# Study Guide: Building a Better Binder for a Tail Assembly Chaperone

The target is a tail assembly chaperone, possibly one domain of it. Every structure and outcome here is a model's prediction; no experiment has checked any of them.

Target sequence: MERTIALGAFSFVATPREDDLAVSIIFDGRELNATEFNPKREVPIAEMLADQSRQEDLFLAMHTLRETAFMVGIGAIALDEPVRDAFFEAAEKAVEQAVVEAESFQATKH

Starting binder sequence: MSNSEIFYALLELLENPDLKKGYEEGKKLLEEQLKEAEKSGDKVKVKDIKKVAKIEKLFDKVAEKLKQ

Predicted complex (target, then binder):
Amino acid sequence: MERTIALGAFSFVATPREDDLAVSIIFDGRELNATEFNPKREVPIAEMLADQSRQEDLFLAMHTLRETAFMVGIGAIALDEPVRDAFFEAAEKAVEQAVVEAESFQATKH
Amino acid sequence: MSNSEIFYALLELLENPDLKKGYEEGKKLLEEQLKEAEKSGDKVKVKDIKKVAKIEKLFDKVAEKLKQ
């Protein structure tokens, strides 16, 4: 029922719930944050999640990573400096990978 | 629900006015915290906030590509 999404050094675990979708971000073996999504839908969230493509996976991962990076940067999520430096370096690389993947979606339409 | 329908449902969430307002408020908070950190000489926090700003620009690129 859970869906695990990999992007760079991060793992995202999407867990369907009755009324929303919870997405946890895992870095260095630790859950750093969780984000909730409540998309408009005509099917149960579990069925929606089971049918997701990589494009939807990337959407969930990017939104979750973006929110987490913001929270780390303002100190809402406290990380020791070595871990925080590693997190930002990994986050930049993950988003750069996401740009490349998003470009490939356009290329496969040809 | 097809993959296209799932994608557009998630994209519609990003276009949600409340989410957009939250992002704008977050950007203002980040600018305020950067000014405060620069005044106090907190070089670590200045570095972190600048990293967030760089990453935000990359996110804008991803969001643009996903909307195609």

The starting binder is a 68-residue protein with three helices. Helix 1 sets Phe7, Leu10 and Leu14 near target residues Glu56 and Phe59. Helix 2 brings Tyr23 to the target's His63 and Arg66, and Leu30 to its Phe70. Helix 3 runs along the target from Ile74 to Phe105, mixing nonpolar contacts with salt bridges such as binder Lys47 to target Glu81 and Asp85. This design is the first reference; each variant is compared with the reference of the moment.

## 1. Asn3 and Gly26

Problem: The variant puts glutamine in place of Asn3 (helix 1) and glutamine in place of Gly26 (helix 2). Asn3 skims the target's Asp51, Gln52 and Glu56; Gly26 just reaches its Phe70. Do longer polar side chains help?

Solution: The variant ranks higher and becomes the reference. Gln26 now hydrogen-bonds to target Glu67 and lies against Phe70, while Gln3 still makes only slight contact. A likely reason is that glutamine gives position 26 a polar side chain that glycine lacks, though the two changes are not tested apart.

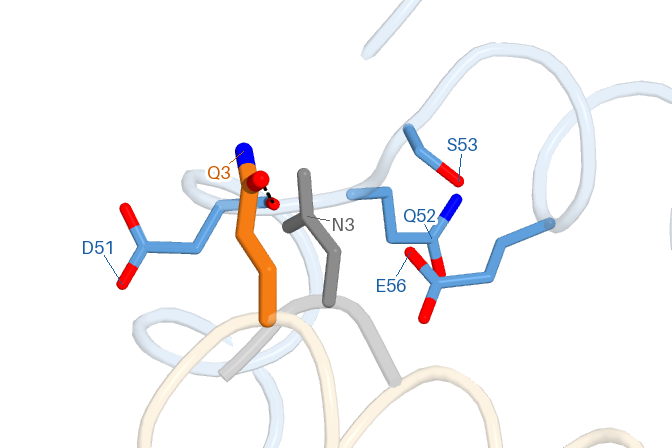
Glutamine in place of Asn3, with target residues Asp51, Gln52, Ser53 and Glu56; the old side chain is gray, the new one orange and the target blue. Only one of the repeated predictions is pictured each time, with dashes for its possible hydrogen bonds; the text goes by what most predictions agree on, which may be fewer bonds.

## 2. Leu10, Lys45 and Phe59

Problem: Three changes come together: isoleucine in place of Leu10, methionine in place of Lys45 and tryptophan in place of Phe59. Leu10 rests on target Glu56 and Phe59, Lys45 hydrogen-bonds to the backbone of Ile74, and binder Phe59 covers Met62, Leu65, Arg66 and Val95. What is the net effect?

Solution: Predicted affinity stays about level, and the reference stands. Trp59 bonds to the backbone of target Met62 and touches His63, but Ile10 loses Phe59 and Met45 has only faint contact near Ile74. The gains and losses may offset each other.

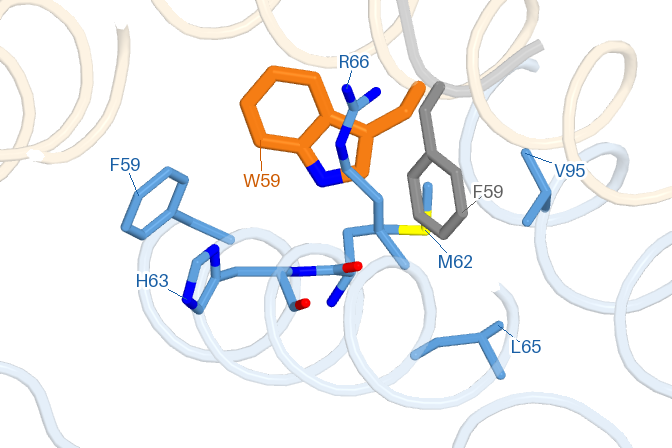
Tryptophan in place of binder Phe59, with target residues Phe59, Met62, His63, Leu65, Arg66 and Val95.

## 3. Lys45 and Ile55

Problem: Arginine in place of Lys45 accompanies arginine in place of Ile55, both in helix 3. Lys45 contacts target Ile74; Ile55 lightly touches Phe88, Ala91, Glu92 and Val95. Can position 55 take a charge?

Solution: This variant ranks far lower, so the reference is kept. The model no longer places the binder reliably, leaving no new contacts to read. Position 45 keeps its positive charge, so the charge newly set among mostly nonpolar residues at 55 is the likelier problem, but the pair is not separated.

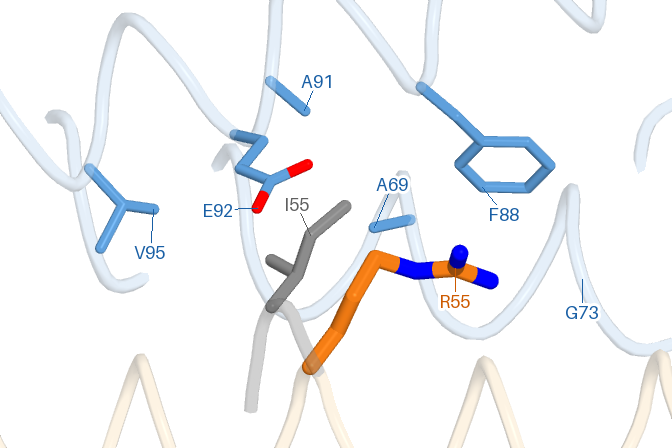
Arginine in place of Ile55, with target residues Ala69, Gly73, Phe88, Ala91, Glu92 and Val95.

## 4. Leu19 and Glu56

Problem: Here histidine in place of Leu19 is paired with lysine in place of Glu56. Leu19 grazes target His63, and binder Glu56 has slight contact with target Arg66. What follows from reversing the charge at 56?

Solution: Binding is predicted to diminish greatly, and the reference remains. His19 still only grazes His63, Lys56 holds no steady contact, and Leu13 and Tyr23 lose their contacts with Phe59 and His63. Lysine probably repels the positively charged Arg66, though the histidine may also contribute.

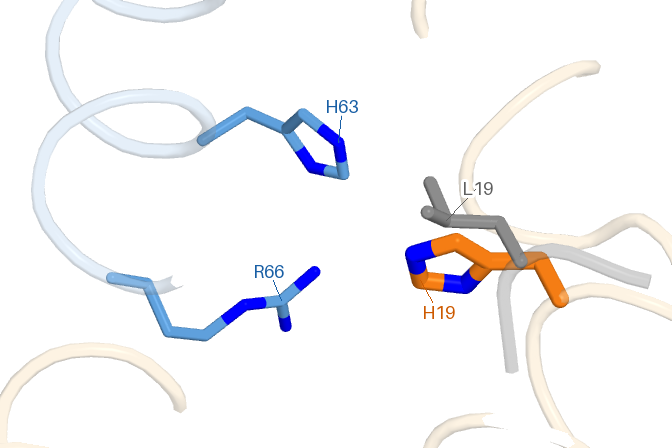
Histidine in place of Leu19, with target residues His63 and Arg66.

## 5. Leu13

Problem: The single change is isoleucine in place of Leu13, in helix 1. Leu13 sits against target Pro39 and Phe59. Does the shape of this nonpolar side chain matter?

Solution: The variant ranks level with the reference, which stays. Ile13 contacts Phe37 and Pro39 instead, while binder Phe7 picks up Phe59. Isoleucine is as nonpolar as leucine and about the same size, which probably explains the small effect.

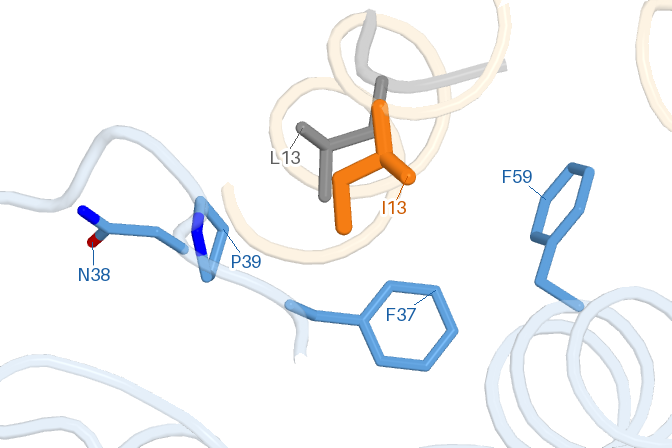
Isoleucine in place of Leu13, with target residues Phe37, Asn38, Pro39 and Phe59.

## 6. Phe7

Problem: Consider tyrosine in place of Phe7. The phenylalanine lies on target Gln55 and Glu56, and its backbone hydrogen-bonds to Glu56. Is an added hydroxyl useful here?

Solution: No real shift in affinity is expected, so the reference holds. Tyr7 keeps the old contacts and adds a hydrogen bond to Gln55 and contact with Phe59, but Leu13 loses Phe59. Tyrosine keeps the aromatic ring, and its extra polar contact may simply be balanced by that loss.

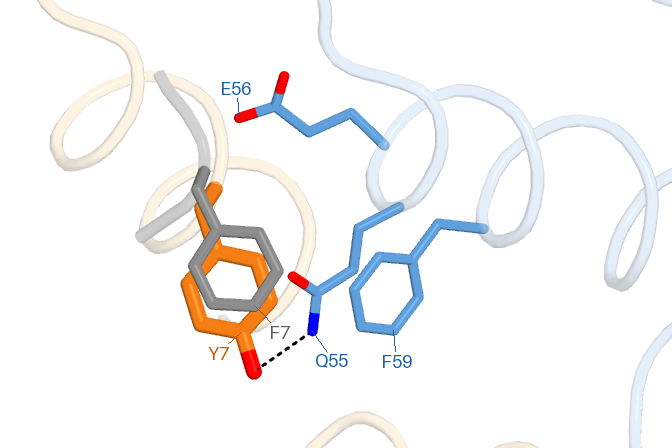
Tyrosine in place of Phe7, with target residues Gln55, Glu56 and Phe59.

## 7. Phe7, Val52 and Glu56

Problem: This variant combines methionine in place of Phe7, phenylalanine in place of Val52 and glutamine in place of Glu56. Phe7 contacts target Gln55 and Glu56, Val52 touches Ala69 and Phe88, and binder Glu56 is close to Arg66. Do they work together?

Solution: They are expected to reduce affinity, and the reference is unchanged. Gln56 hydrogen-bonds to Arg66, but Met7 no longer rests on Glu56, and Phe52 trades Phe88 for Phe70. The larger ring at 52 may fit poorly beside Phe88; the contacts cannot say which change costs most.

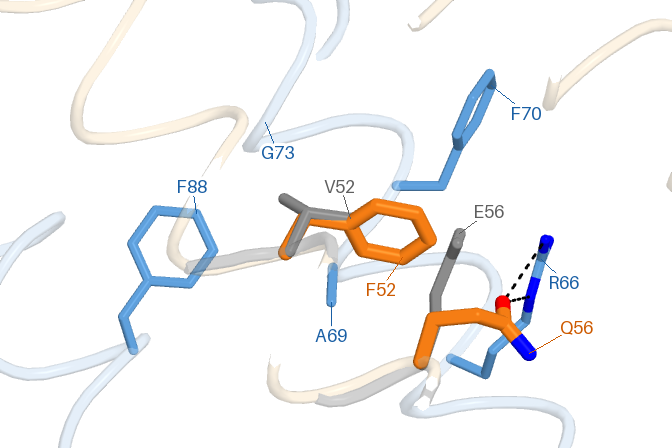
Phenylalanine in place of Val52 and glutamine in place of Glu56, with target residues Arg66, Ala69, Phe70, Gly73 and Phe88.

## 8. Leu10 and Gln26

Problem: Phenylalanine in place of Leu10 joins arginine in place of Gln26. Leu10 touches target Glu56 and Phe59; Gln26 hydrogen-bonds to Glu67 and lies on Phe70. Are a bigger ring and a full charge worth having?

Solution: The variant ranks lower, leaving the reference in place. Phe10 spreads over six target residues, from Pro39 to Leu60, and Arg26 forms a salt bridge with Glu67. Arg26 also comes close to the like-charged Arg66, a possible cost that the added contacts do not repay.

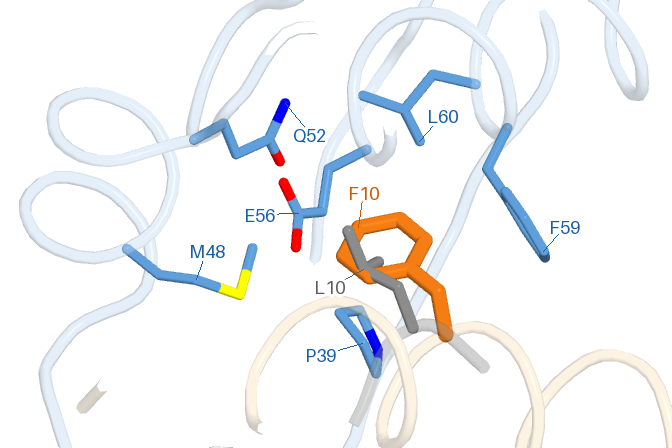
Phenylalanine in place of Leu10, with target residues Pro39, Met48, Gln52, Glu56, Phe59 and Leu60.

## 9. Leu29 and Gln68

Problem: Tryptophan in place of Leu29 comes with serine in place of Gln68, at the chain's end. Leu29 packs against target Phe70; Gln68 meets Gln106, and its backbone bonds to Lys109. Does a larger side chain near Phe70 pay off?

Solution: Predicted affinity falls, and the reference carries on. Trp29 reaches both Phe70 and Ile74, while Ser68 bonds to Gln106 but loses Lys109. Gln33 and Lys45 both lose Ile74, perhaps because the bulky tryptophan takes their space.

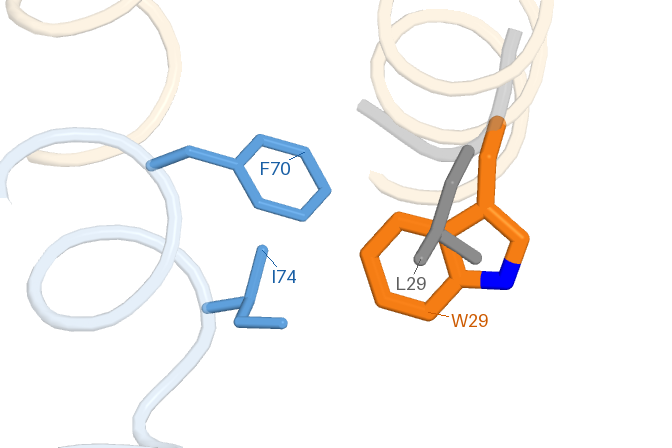
Tryptophan in place of Leu29, with target residues Phe70 and Ile74.

## 10. Glu56

Problem: Phenylalanine in place of Glu56 is tried alone. The glutamate lightly touches target Arg66. Does this position need its negative charge?

Solution: The ranking hardly moves, so the reference stays put. Phe56 lies against Arg66 and Phe70, yet Tyr23 loses His63. The new aromatic contact may make up for the missing charge and the lost neighbor.

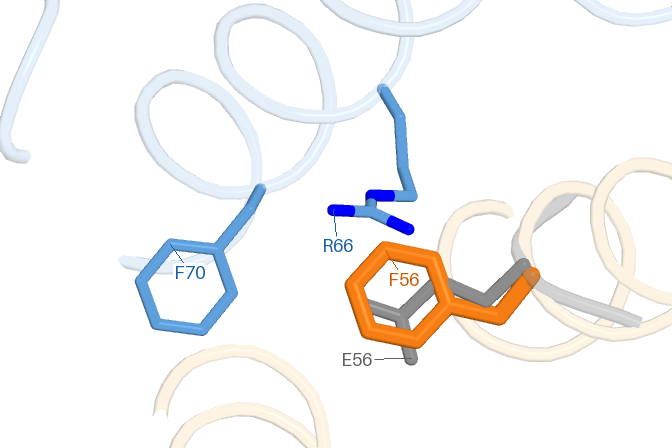
Phenylalanine in place of Glu56, with target residues Arg66 and Phe70.

## 11. Tyr23, Gln26 and Lys51

Problem: Three changes meet here: histidine in place of Tyr23, lysine in place of Gln26 and glycine in place of Lys51. Tyr23 bonds to target His63 and covers Arg66, Gln26 bonds to Glu67, and Lys51 rests on Phe88. How much does the interface tolerate?

Solution: The variant is predicted to bind far more weakly, and the reference is retained. His23 turns to Arg66 and loses His63, Lys26 forms a salt bridge with Glu67, and Gly51 hardly reaches Phe88. Glycine has no side chain to cover Phe88 and tends to loosen helices, a plausible but unisolated cause.

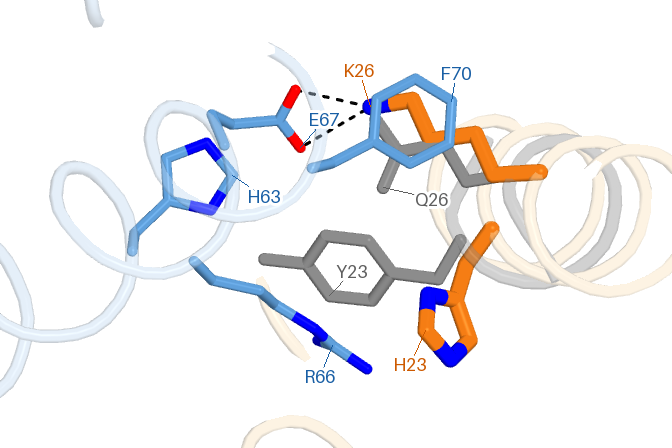
Histidine in place of Tyr23 and lysine in place of Gln26, with target residues His63, Arg66, Glu67 and Phe70.

## 12. Tyr23 and Asp60

Problem: Asparagine in place of Tyr23 is combined with serine in place of Asp60. Tyr23 contacts target His63 and Arg66, and Asp60 forms a salt bridge with Arg66. Can smaller polar groups stand in?

Solution: Binding is predicted to weaken, so the reference remains. Asn23 bonds to Arg66 but loses His63, and Ser60 has no steady contact, although binder Glu56 now pairs with Arg66. The likely loss is tyrosine's ring, Asp60's charge, or both.

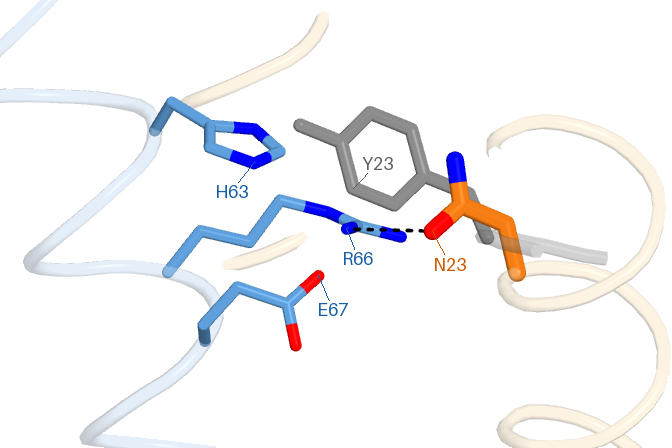
Asparagine in place of Tyr23, with target residues His63, Arg66 and Glu67.

## 13. Gln26 and Asp48

Problem: Proline in place of Gln26 is joined by tyrosine in place of Asp48. Gln26 bonds to target Glu67; Asp48 pairs with Arg84 but sits near the like-charged Asp85. Will a large ring at 48 help?

Solution: The variant ranks lower, and the reference survives. Tyr48 gains broad contact, including hydrogen bonds to Asp85 and the backbone of Glu81, whereas Pro26 keeps only Phe70. Proline usually disturbs a helix, which may outweigh those gains.

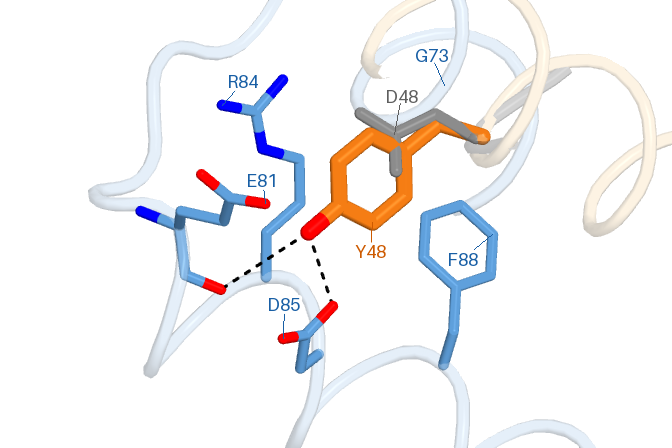
Tyrosine in place of Asp48, with target residues Gly73, Glu81, Arg84, Asp85 and Phe88.

## 14. Asp48, Ile49 and Val52

Problem: Now come asparagine in place of Asp48, valine in place of Ile49 and alanine in place of Val52. Asp48 pairs with target Arg84 near Asp85, Ile49 barely meets Gly73, and Val52 lies on Ala69 and Phe88. Is trimming helix 3 costly?

Solution: The variant is expected to enhance affinity and becomes the new reference. Asn48 still bonds to Arg84, Val49 is little altered, and Ala52 makes only light contact. Asparagine probably eases the repulsion from Asp85, but the three changes share the credit.

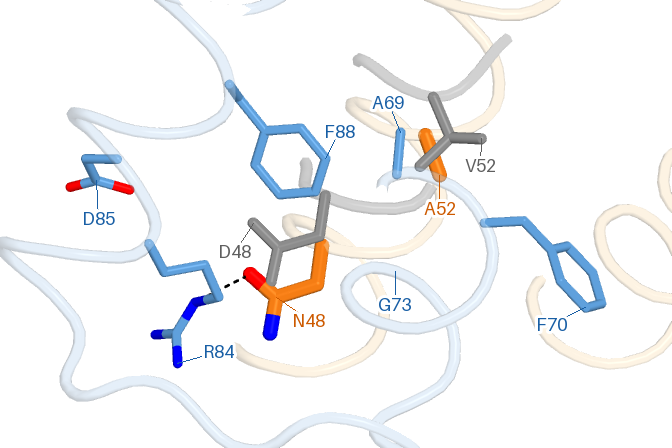
Asparagine in place of Asp48 and alanine in place of Val52, with target residues Ala69, Phe70, Gly73, Arg84, Asp85 and Phe88.

## 15. Val62

Problem: Against this new reference, tryptophan in place of Val62 is the only change. Val62, late in helix 3, touches target Val99. Is there room for something much larger?

Solution: Predicted affinity rises strongly, and this variant takes over as the reference. Trp62 contacts Leu58, Phe59, Met62, Ala98 and Val99, and Gln26 bonds to Arg66 and Glu67. The large aromatic side chain probably covers nonpolar surface that valine leaves open.

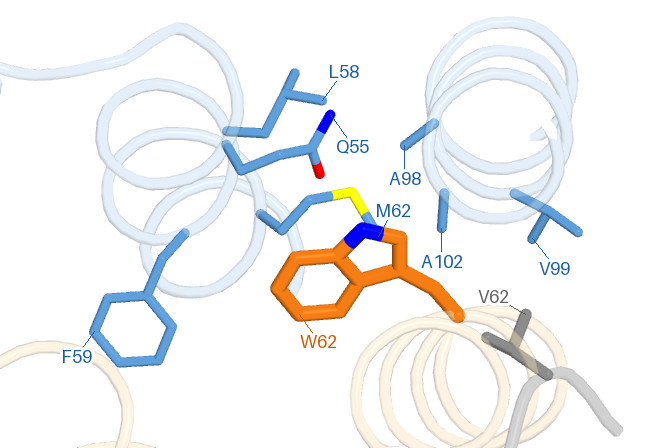
Tryptophan in place of Val62, with target residues Gln55, Leu58, Phe59, Met62, Ala98, Val99 and Ala102.

## 16. Leu29

Problem: Tyrosine in place of Leu29 is tested by itself. Leu29 lies against target Phe70. Does an aromatic ring suit this spot?

Solution: The variant ranks about equal, so the reference is kept. Tyr29 touches Phe70 and Ile74, but Gln33 loses Ile74. One contact seems to replace another.

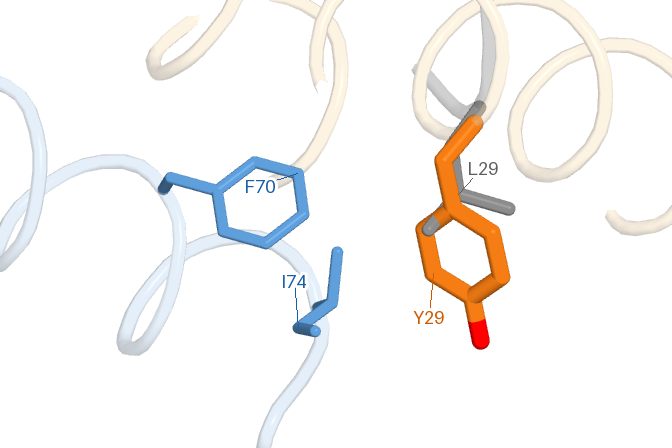
Tyrosine in place of Leu29, with target residues Phe70 and Ile74.

## 17. Leu10 and Asn48

Problem: Phenylalanine in place of Leu10 is paired with methionine in place of Asn48. Leu10 meets target Glu56 and Phe59; Asn48 bonds to Arg84 and touches Gly73 and Phe88. Is more nonpolar surface an advantage?

Solution: Little change in affinity is predicted, and the reference stands. Phe10 again spreads from Pro39 to Leu60, while Met48 gives up the bond to Arg84 and Lys47 loses Glu81. The added nonpolar contact may be offset by the lost polar ones.

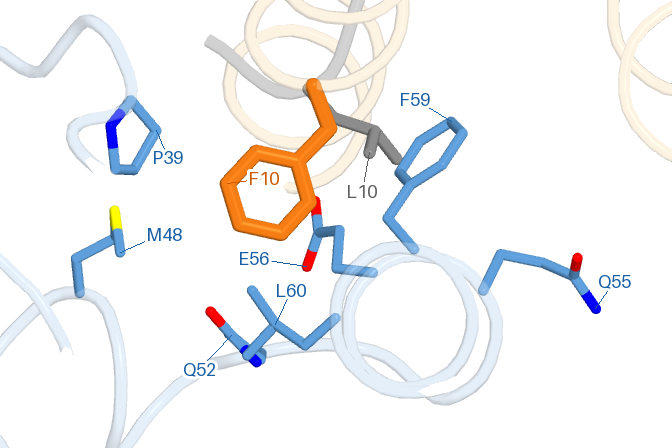
Phenylalanine in place of Leu10, with target residues Pro39, Met48, Gln52, Gln55, Glu56, Phe59 and Leu60.

## The overall best

The best design is the variant with Trp62, which also carries Gln3, Gln26, Asn48, Val49 and Ala52. It ranks far higher than the starting design.

Final binder sequence: MSQSEIFYALLELLENPDLKKGYEEQKKLLEEQLKEAEKSGDKVKVKNVKKAAKIEKLFDKWAEKLKQ

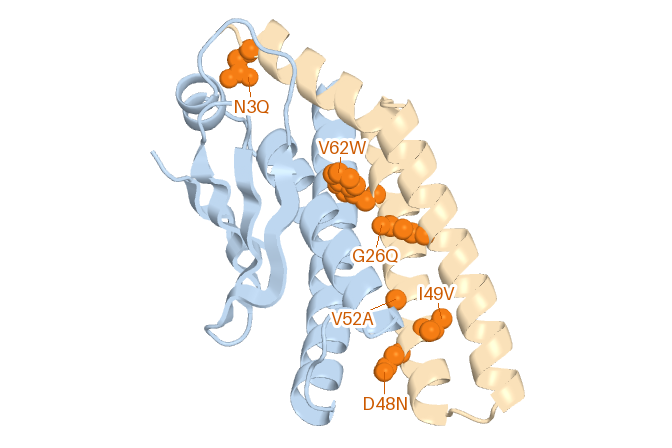
The whole final complex, with the target pale blue, the binder pale orange and the side chains that differ from the start shown as orange spheres.

## What this target wants from a binder

The predictions favor a large aromatic side chain at binder position 62, over target Phe59, Met62 and Val99; this is the clearest lesson, since tryptophan is tested there alone. Around target Phe59, positions 7, 10 and 13 want nonpolar or aromatic side chains, and extra size there brings no clear gain. Near Phe70 and Ile74, leucine at 29 suffices.

Close to target Arg66 and Glu67, the predictions favor tyrosine at 23 and neutral glutamine at 26. Position 56 accepts glutamate or phenylalanine, while lysine appears in a much weaker pair. At 48, asparagine suits Arg84 and Asp85, though its benefit is never isolated.

What to avoid is less certain, because the poorest variants combine changes: arginine at 55 among nonpolar residues, glycine at 51 facing Phe88, and proline within helix 2 at 26. More contacts alone do not guarantee a higher rank.